# Designing a minibinder against profilin-2

A tyrosine in the N-terminal helix of profilin-2, an actin-binding protein of flowering plants, stands out at this site: the starting binder meets it through both packing and backbone hydrogen bonds. All structures and outcomes here are computed predictions, and none comes from an assay.

Target sequence: MSWQTYVDDHLMCDIEGTGQHLTAAAILGLDGTVWAKSDKFPEFKPEEMKGIINEFNEVGTLAPTGLFLGGAKYMVLQGEAGAVIRGKKGAGGICIKKTGQAMVMGIYDEPVAPGQCNMIVERLGDYLVDQNM

Starting binder, 79 residues: MFKELRPNFKNKRAFKRFLRREKKRLKKERKAILKQIDGVERKEAAGATPALKAEYDALMAEVGGVIYGIMDAEILLAQ

Predicted starting complex, target first:
Amino acid sequence: MSWQTYVDDHLMCDIEGTGQHLTAAAILGLDGTVWAKSDKFPEFKPEEMKGIINEFNEVGTLAPTGLFLGGAKYMVLQGEAGAVIRGKKGAGGICIKKTGQAMVMGIYDEPVAPGQCNMIVERLGDYLVDQNM
Amino acid sequence: MFKELRPNFKNKRAFKRFLRREKKRLKKERKAILKQIDGVERKEAAGATPALKAEYDALMAEVGGVIYGIMDAEILLAQ
């Protein structure tokens, strides 16, 4: 088993029997190393990842400028300081859940709702936290 | 993962007993790997190197697989 299996089976899975799926997903180490990603997860610049990591370390640092990933800009929404970052881009968005050792990321577009993405991402992240990860 | 082993067992009760035993073994393995990760992290605080990064990444891959096994066993035990 590998981190890719987590992405494939628990992030890119059918959402609650709806026939819908996240657009992209990934699991990264806290230093920004990609442990696994879906095919459509965007290539990103080191600066974009440093911004995300810094937001987890100091809440509110991305709000003035936005969250960038893969060149896309997301409006930062109220998350959970040090634990969850949520961003919105039109009818789509991103959710990033931090654990003790990892970041779990999901990207969605219509017709997936923000709450569906948040649930999928945060549920896996919460499980990893429960496993002392 | 464990589901593929079901035909090797006489009945559901025997299979669940195996799953509980495996879950316990995997939890011990998880604990041991997490301790090794803590060790690598302490070494990295004193001076990060490419070798320590490689060791950390390998341990993370290993523990990810162990934790997936625990999750698989828990899902089947709940059935």
């Amino acid at each position: 088993m590998s981190w890719q299996t987590y992405v494939d089976d628990h992030l890119m899975c059918d959402i609650e029997g709806t026939g819908q799926h996240l657009t992209a997903a990934a699991i990264l180490g806290l230093d920004g190393t990609v442990w696994a990603k879906s095919d459509k997860f965007p290539e990103f610049k080191p600066e974009e990842m440093k911004g995300i990591i810094n937001e987890f370390n100091e809440v509110g640092t991305l709000a003035p400028t936005g969250l960038f990933l893969g060149g896309a800009k997301y409006m930062v929404l109220q998350g959970e300081a040090g634990a969850v970052i949520r961003g919105k881009k039109g009818a789509g968005g991103i959710c990033i859940k931090k654990t003790g050792q990892a970041m779990v990321m999901g990207i969605y577009d219509e017709p997936v709702a923000p709450g569906q993405c948040n649930m999928i991402v945060e549920r896996l992240g919460d499980y990893l936290v429960d496993q002392n990860m | 993962m464990f589901k593929e082993l079901r035909p090797n067992f006489k009945n559901k009760r025997a299979f669940k007993r195996f799953l509980r035993r495996e879950k316990k073994r995997l939890k011990k393995e998880r604990k041991a790997i997490l301790k090794q990760i803590d060790g690598v992290e302490r070494k990295e605080a004193a001076g990060a190197t490419p070798a320590l990064k490689a060791e950390y990444d390998a341990l993370m891959a290993e523990v990810g697989g162990v934790i997936y096994g625990i999750m698989d066993a828990e899902i089947l035990l709940a059935q």

The binder's third helix runs across that tyrosine, the target's Tyr6, while its second helix reaches the target's Gln101 and Gln131. Each round makes one mutation in the best design so far and is compared with that design.

## The second helix at Gln131

Round 1 changes Arg30 to Leu and is worth a look, because it is predicted to impair binding. The binder's arginine lies against the target's Gln131 and hydrogen-bonds to it. With leucine, the binder cannot be placed reliably. The lost bond or a poor fit of the branched, nonpolar side chain could be responsible, and this round cannot separate the two. Arg30 stays.

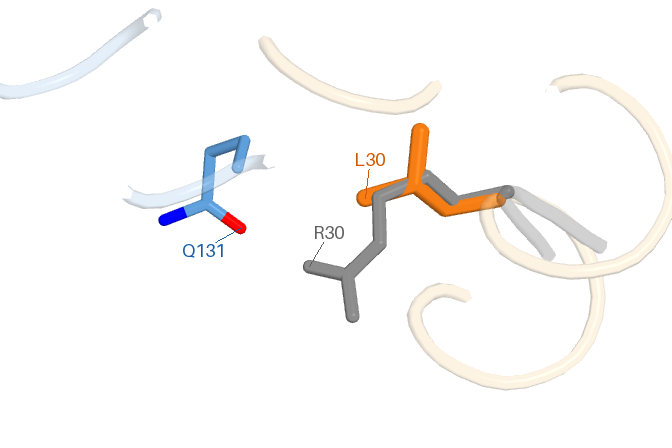
Arg30 to Leu beside the target's Gln131, with the old side chain in gray, the new one in orange and the target in blue. Throughout, dashed lines are the polar contacts of just the one model drawn; a bond that most other predictions lack is treated as absent in the text.

## The third helix along the aromatic patch

In round 2, Tyr68 to Thr is predicted to weaken binding greatly. The binder's tyrosine rests on the target's Met1, Thr5, Tyr6 and His10, with a hydrogen bond to Asp9 and a backbone hydrogen bond to Tyr6. The variant has no dependable modelled arrangement. Threonine keeps a hydroxyl but is probably too short to cover this surface.

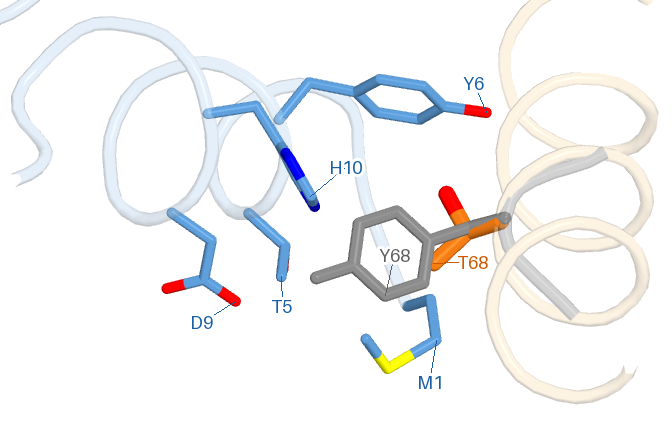
Tyr68 to Thr, overlaid on the earlier design's pose, with the target's Met1, Thr5, Tyr6, Asp9 and His10.

Round 3 takes Met71 to Phe, which in this binder sharply reduces predicted binding. The methionine nestles against the target's Tyr6, His10 and Tyr127 and makes a backbone hydrogen bond to Tyr127. The variant's placement is uncertain. A rigid ring may be unable to settle among these aromatic residues as a flexible chain does.

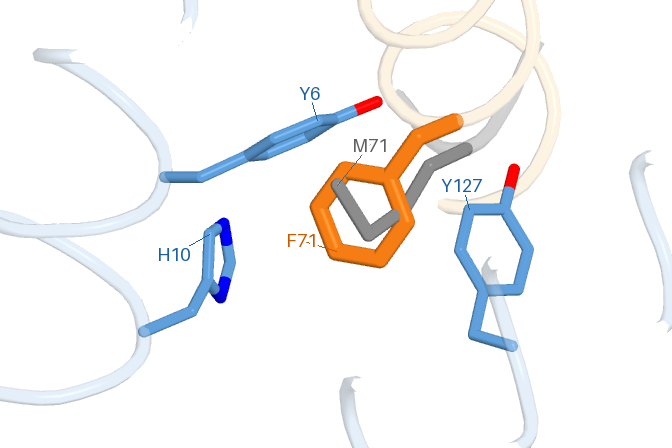
Met71 to Phe, with the target's Tyr6, His10 and Tyr127.

The bottom line on round 4, Met60 to Ile, is much improved predicted binding. The methionine touches the target's Trp35, Gln101 and Met133. Isoleucine keeps Trp35, gives up Gln101 and Met133, and gains packing against the target's Trp3, to which both versions make a backbone hydrogen bond. Its compact, branched hydrocarbon plausibly fits the tryptophan rings more snugly. Ile60 is carried forward.

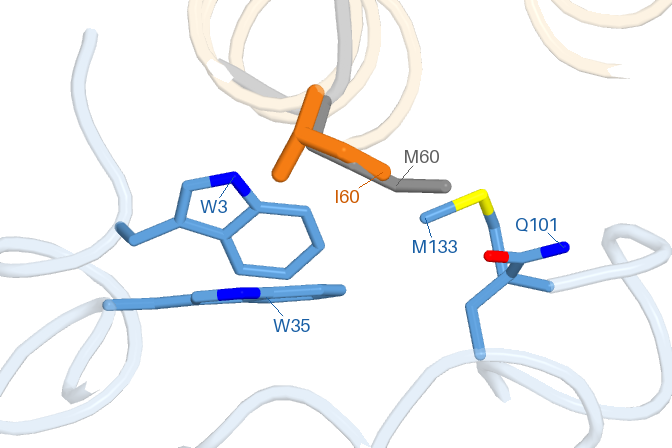
Met60 to Ile, with the target's Trp3, Trp35, Gln101 and Met133.

In round 5, predicted affinity for the Met71 to Arg variant drops steeply. The binder adopts a different pose, in which arginine only grazes the target's Pro64 and Thr65. The aromatic surroundings of the methionine seem to be a poor home for a longer, charged side chain.

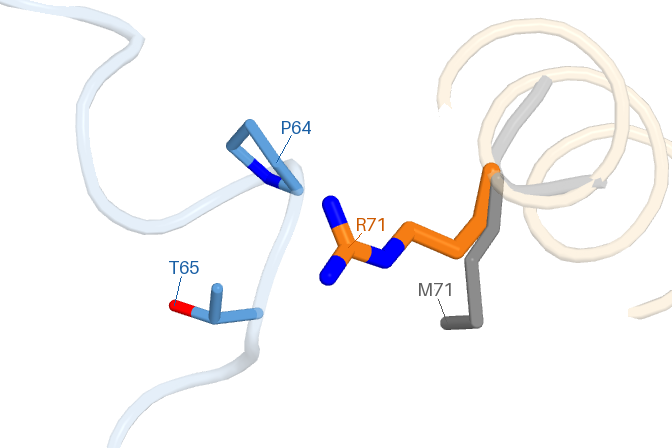
Met71 to Arg, with the binders overlaid and the target's Pro64 and Thr65 drawn.

Round 6, Ile67 to Glu, deserves attention because it severely impairs modelled binding. The isoleucine sits against the target's Gln131 and Met133, and no trustworthy pose emerges with glutamate. Pressing a carboxylate against methionine would probably strip it of water without supplying a countercharge.

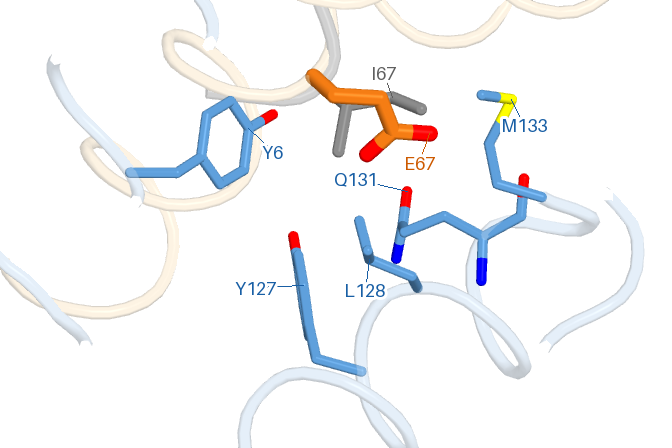
Ile67 to Glu, overlaid on the earlier design's pose, with the target's Tyr6, Tyr127, Leu128, Gln131 and Met133.

## Around Tyr127 and Tyr6

In round 7, Glu74 to Tyr is predicted to weaken binding by a wide margin. The glutamate, farther along the binder's third helix, hydrogen-bonds to the target's Tyr127, and a carboxylate is a good acceptor for a phenolic hydroxyl. The variant cannot be positioned with confidence, which suggests that a bulky, neutral ring is no substitute.

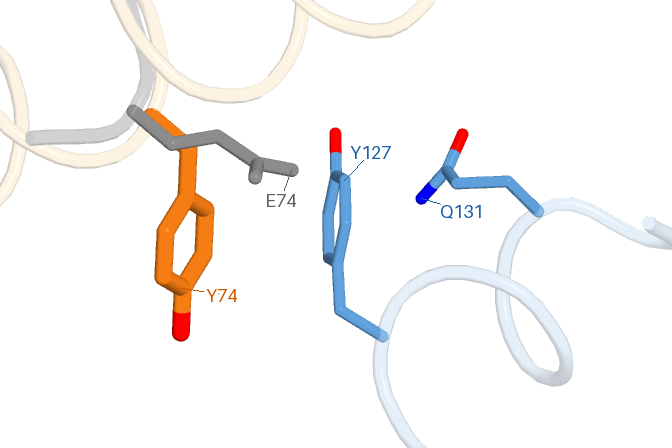
Glu74 to Tyr, with the target's Tyr127 and Gln131.

Round 8 takes Gly64 to Ser, which here greatly reduces expected binding. The glycine, in the third helix, makes a backbone hydrogen bond to the target's Tyr6. Serine leaves the pose unresolved. The helix probably passes so close to the target that even a small side chain gets in the way.

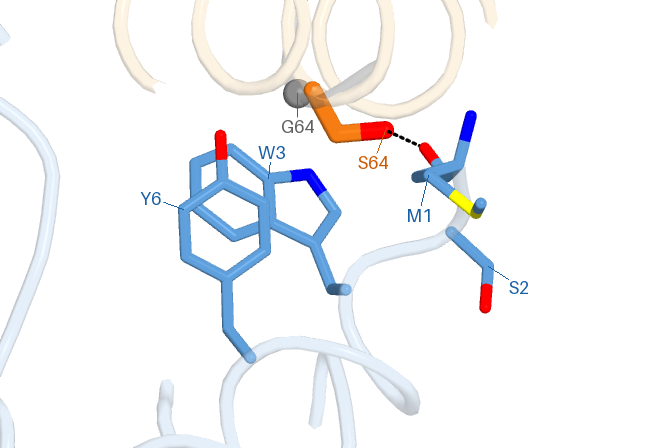
Gly64 to Ser, with the target's Met1, Ser2, Trp3 and Tyr6.

The verdict on round 9, Glu74 to Val, is far poorer predicted binding. Valine's side chain cannot hydrogen-bond to the target's Tyr127. The binder sits differently, and the valine finds no lasting partner on the target.

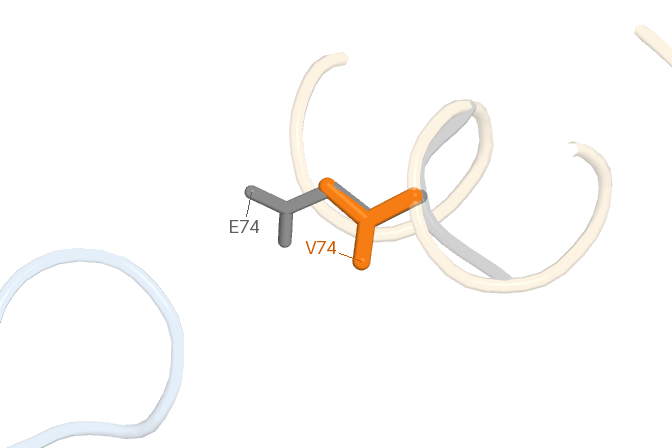
Glu74 to Val, with the binders overlaid.

In round 10, computed affinity for the Glu74 to Met variant falls sharply. The binder shifts, and methionine lies against the target's Pro64 instead of engaging Tyr127. Methionine has roughly glutamate's reach, so length and flexibility alone appear insufficient.

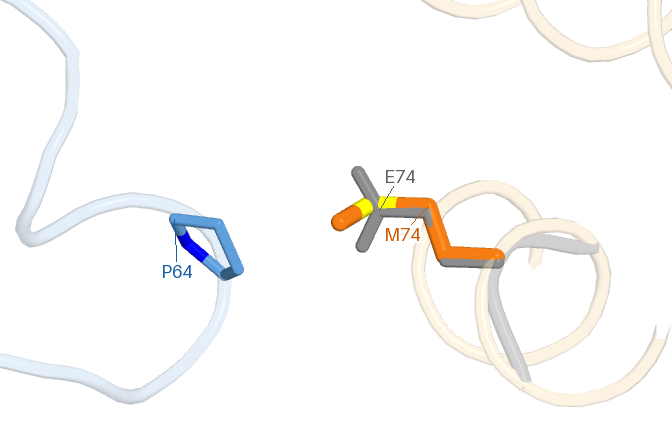
Glu74 to Met, with the binders overlaid and the target's Pro64 drawn.

Round 11, Tyr68 to Pro, merits a look because it is predicted to impair binding severely. In the best design so far, the tyrosine has its earlier contacts plus a hydrogen bond to the target's His10. The proline variant yields no reliable complex. It lacks the ring and hydroxyl, and may also kink the third helix.

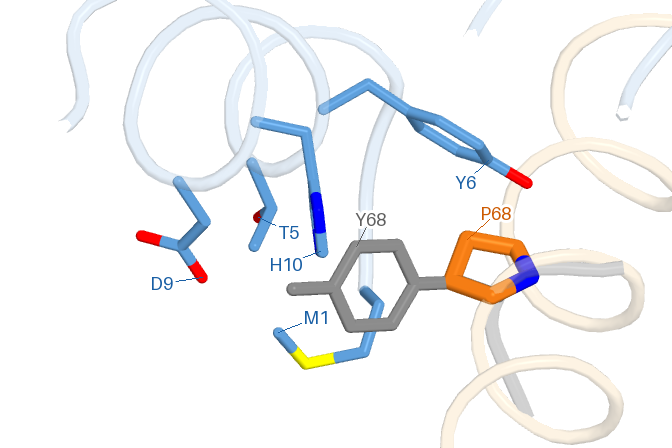
Tyr68 to Pro, overlaid on the earlier design's pose, with the target's Met1, Thr5, Tyr6, Asp9 and His10.

In round 12, Met71 to Trp is predicted to make binding much weaker. Tryptophan retains methionine's contacts with the target's Tyr6, His10 and Tyr127 and adds Leu124, but the binder's Tyr68 loses its hydrogen bond to the target's Asp9. The contacts at position 71 do not explain the decline. The large ring may disturb its neighbour one helical turn away.

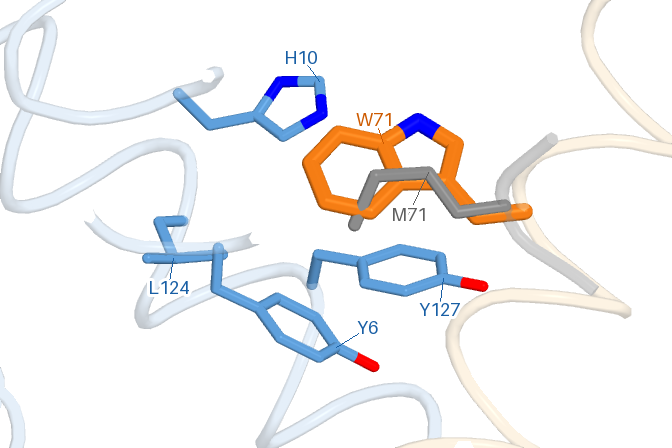
Met71 to Trp, with the target's Tyr6, His10, Leu124 and Tyr127.

Round 13 takes Glu74 to Ile, which in this binder heavily reduces modelled binding. The bond to the target's Tyr127 disappears, the pose changes, and isoleucine makes no consistent contact. As with valine, nonpolar bulk apparently cannot replace the carboxylate.

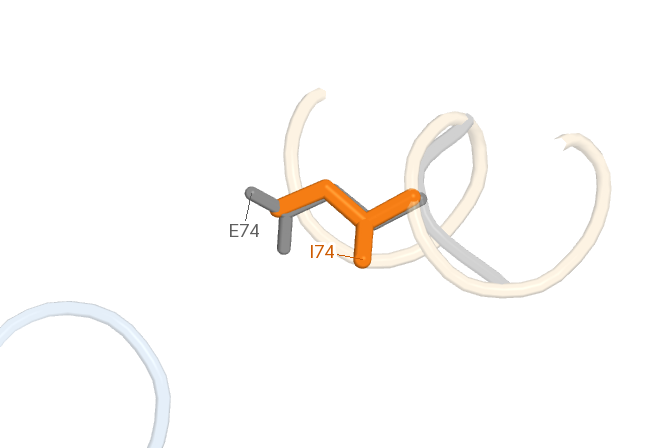
Glu74 to Ile, with the binders overlaid.

The upshot of round 14, Glu74 to Lys, is much poorer predicted binding. The binder docks another way, with lysine just brushing the target's Pro64. Lysine reverses the charge and cannot accept a hydrogen bond from the target's Tyr127, which again points to a need for the acidic group.

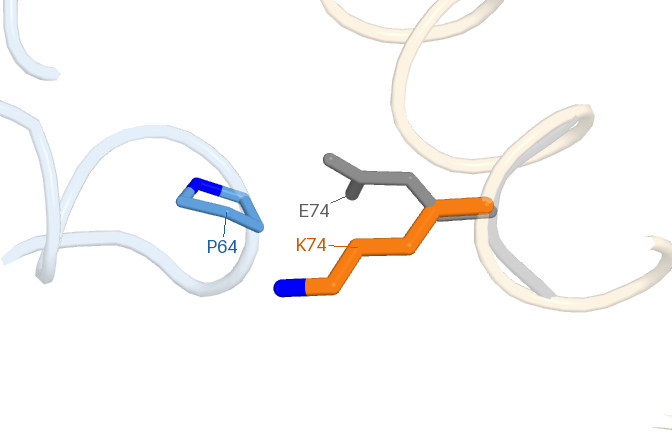
Glu74 to Lys, with the binders overlaid and the target's Pro64 drawn.

In round 15, predicted affinity for the Tyr68 to Lys variant goes far down. Lysine could in principle pair with the target's Asp9, but no convincing pose is found. Like threonine and proline, it lacks the broad ring that spans the target's Met1, Thr5, Tyr6 and His10, a likely reason for all three results.

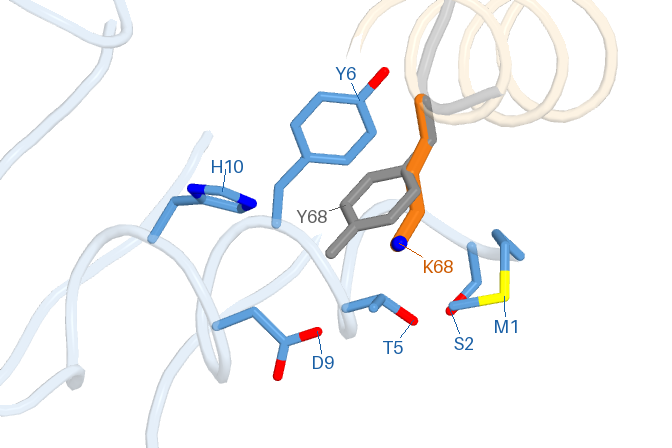
Tyr68 to Lys, overlaid on the earlier design's pose, with the target's Met1, Ser2, Thr5, Tyr6, Asp9 and His10.

## The second helix at Gln101 and Gln131

Round 16, Glu41 to Gln, is worth a look because it is predicted to improve binding. Both side chains hydrogen-bond to the target's Gln101, so the contacts leave the gain unexplained. A neutral amide can both donate and accept, and may cost less to draw out of water beside an uncharged partner. Gln41 is carried forward with Ile60.

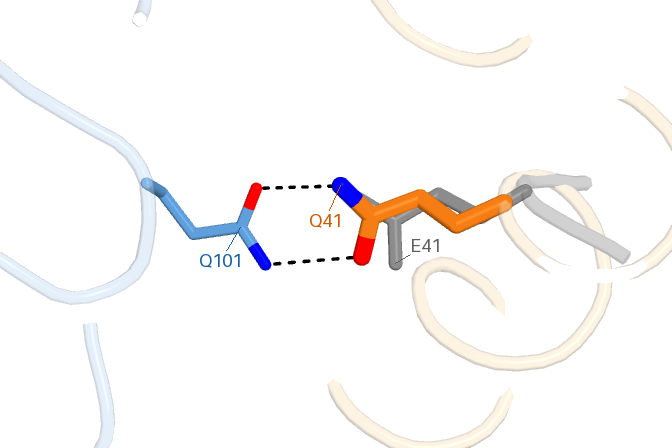
Glu41 to Gln, with the target's Gln101.

In round 17, Arg30 to Ala is predicted to leave binding about the same. Alanine loses the arginine's hold on the target's Gln131 and forms no stable contact, while the binder's Glu74 gains packing against the target's Tyr127. The arginine's contacts thus seem dispensable, and the decline in round 1 more likely reflects leucine itself. With no clear gain, Arg30 stays.

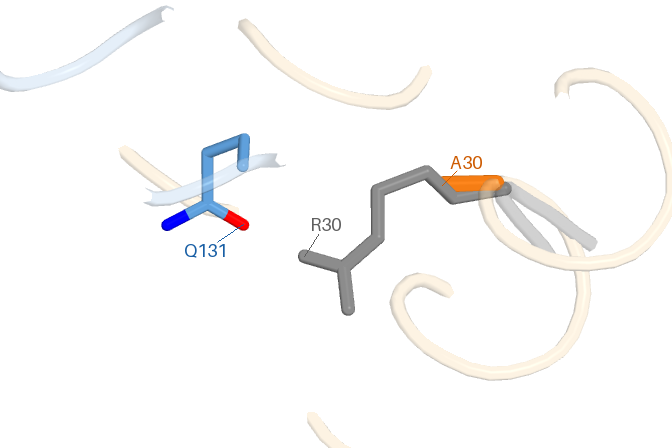
Arg30 to Ala, with the target's Gln131.

## The whole interface

The best design overall combines Met60 to Ile with Glu41 to Gln. It is predicted to bind far better than the start, and its interface is modelled with confidence.

Final binder: MFKELRPNFKNKRAFKRFLRREKKRLKKERKAILKQIDGVQRKEAAGATPALKAEYDALIAEVGGVIYGIMDAEILLAQ

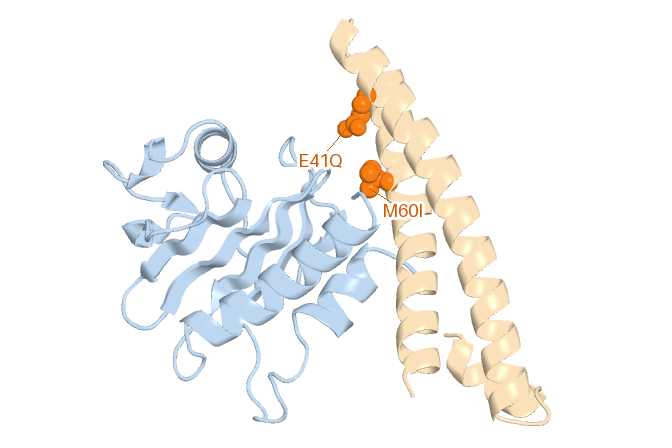
The final complex, with the target in pale blue, the binder in pale orange and the binder's changed side chains, Gln41 and Ile60, as orange spheres.

The predictions favor an interface carried by the binder's third helix. It calls for compact, hydrophobic Ile60 against the target's Trp3 and Trp35, tiny Gly64 beside Tyr6, and nonpolar Ile67 against Gln131 and Met133. Farther along, it calls for aromatic Tyr68 across the target's N-terminal helix, flexible Met71 among Tyr6, His10 and Tyr127, and acidic Glu74 facing Tyr127.

On the binder's second helix, the predictions prefer an amide to an acid at position 41 and accept arginine or alanine at 30. The binder's Lys53, salt-bridged to the target's Asp31, and its Tyr56, hydrogen-bonded to the target's Gln101, remain untested. The predictions disfavor leucine at 30, even a small side chain at 64, negative charge at 67, loss of the ring at 68, rings or positive charge at 71, and loss of the carboxylate at 74.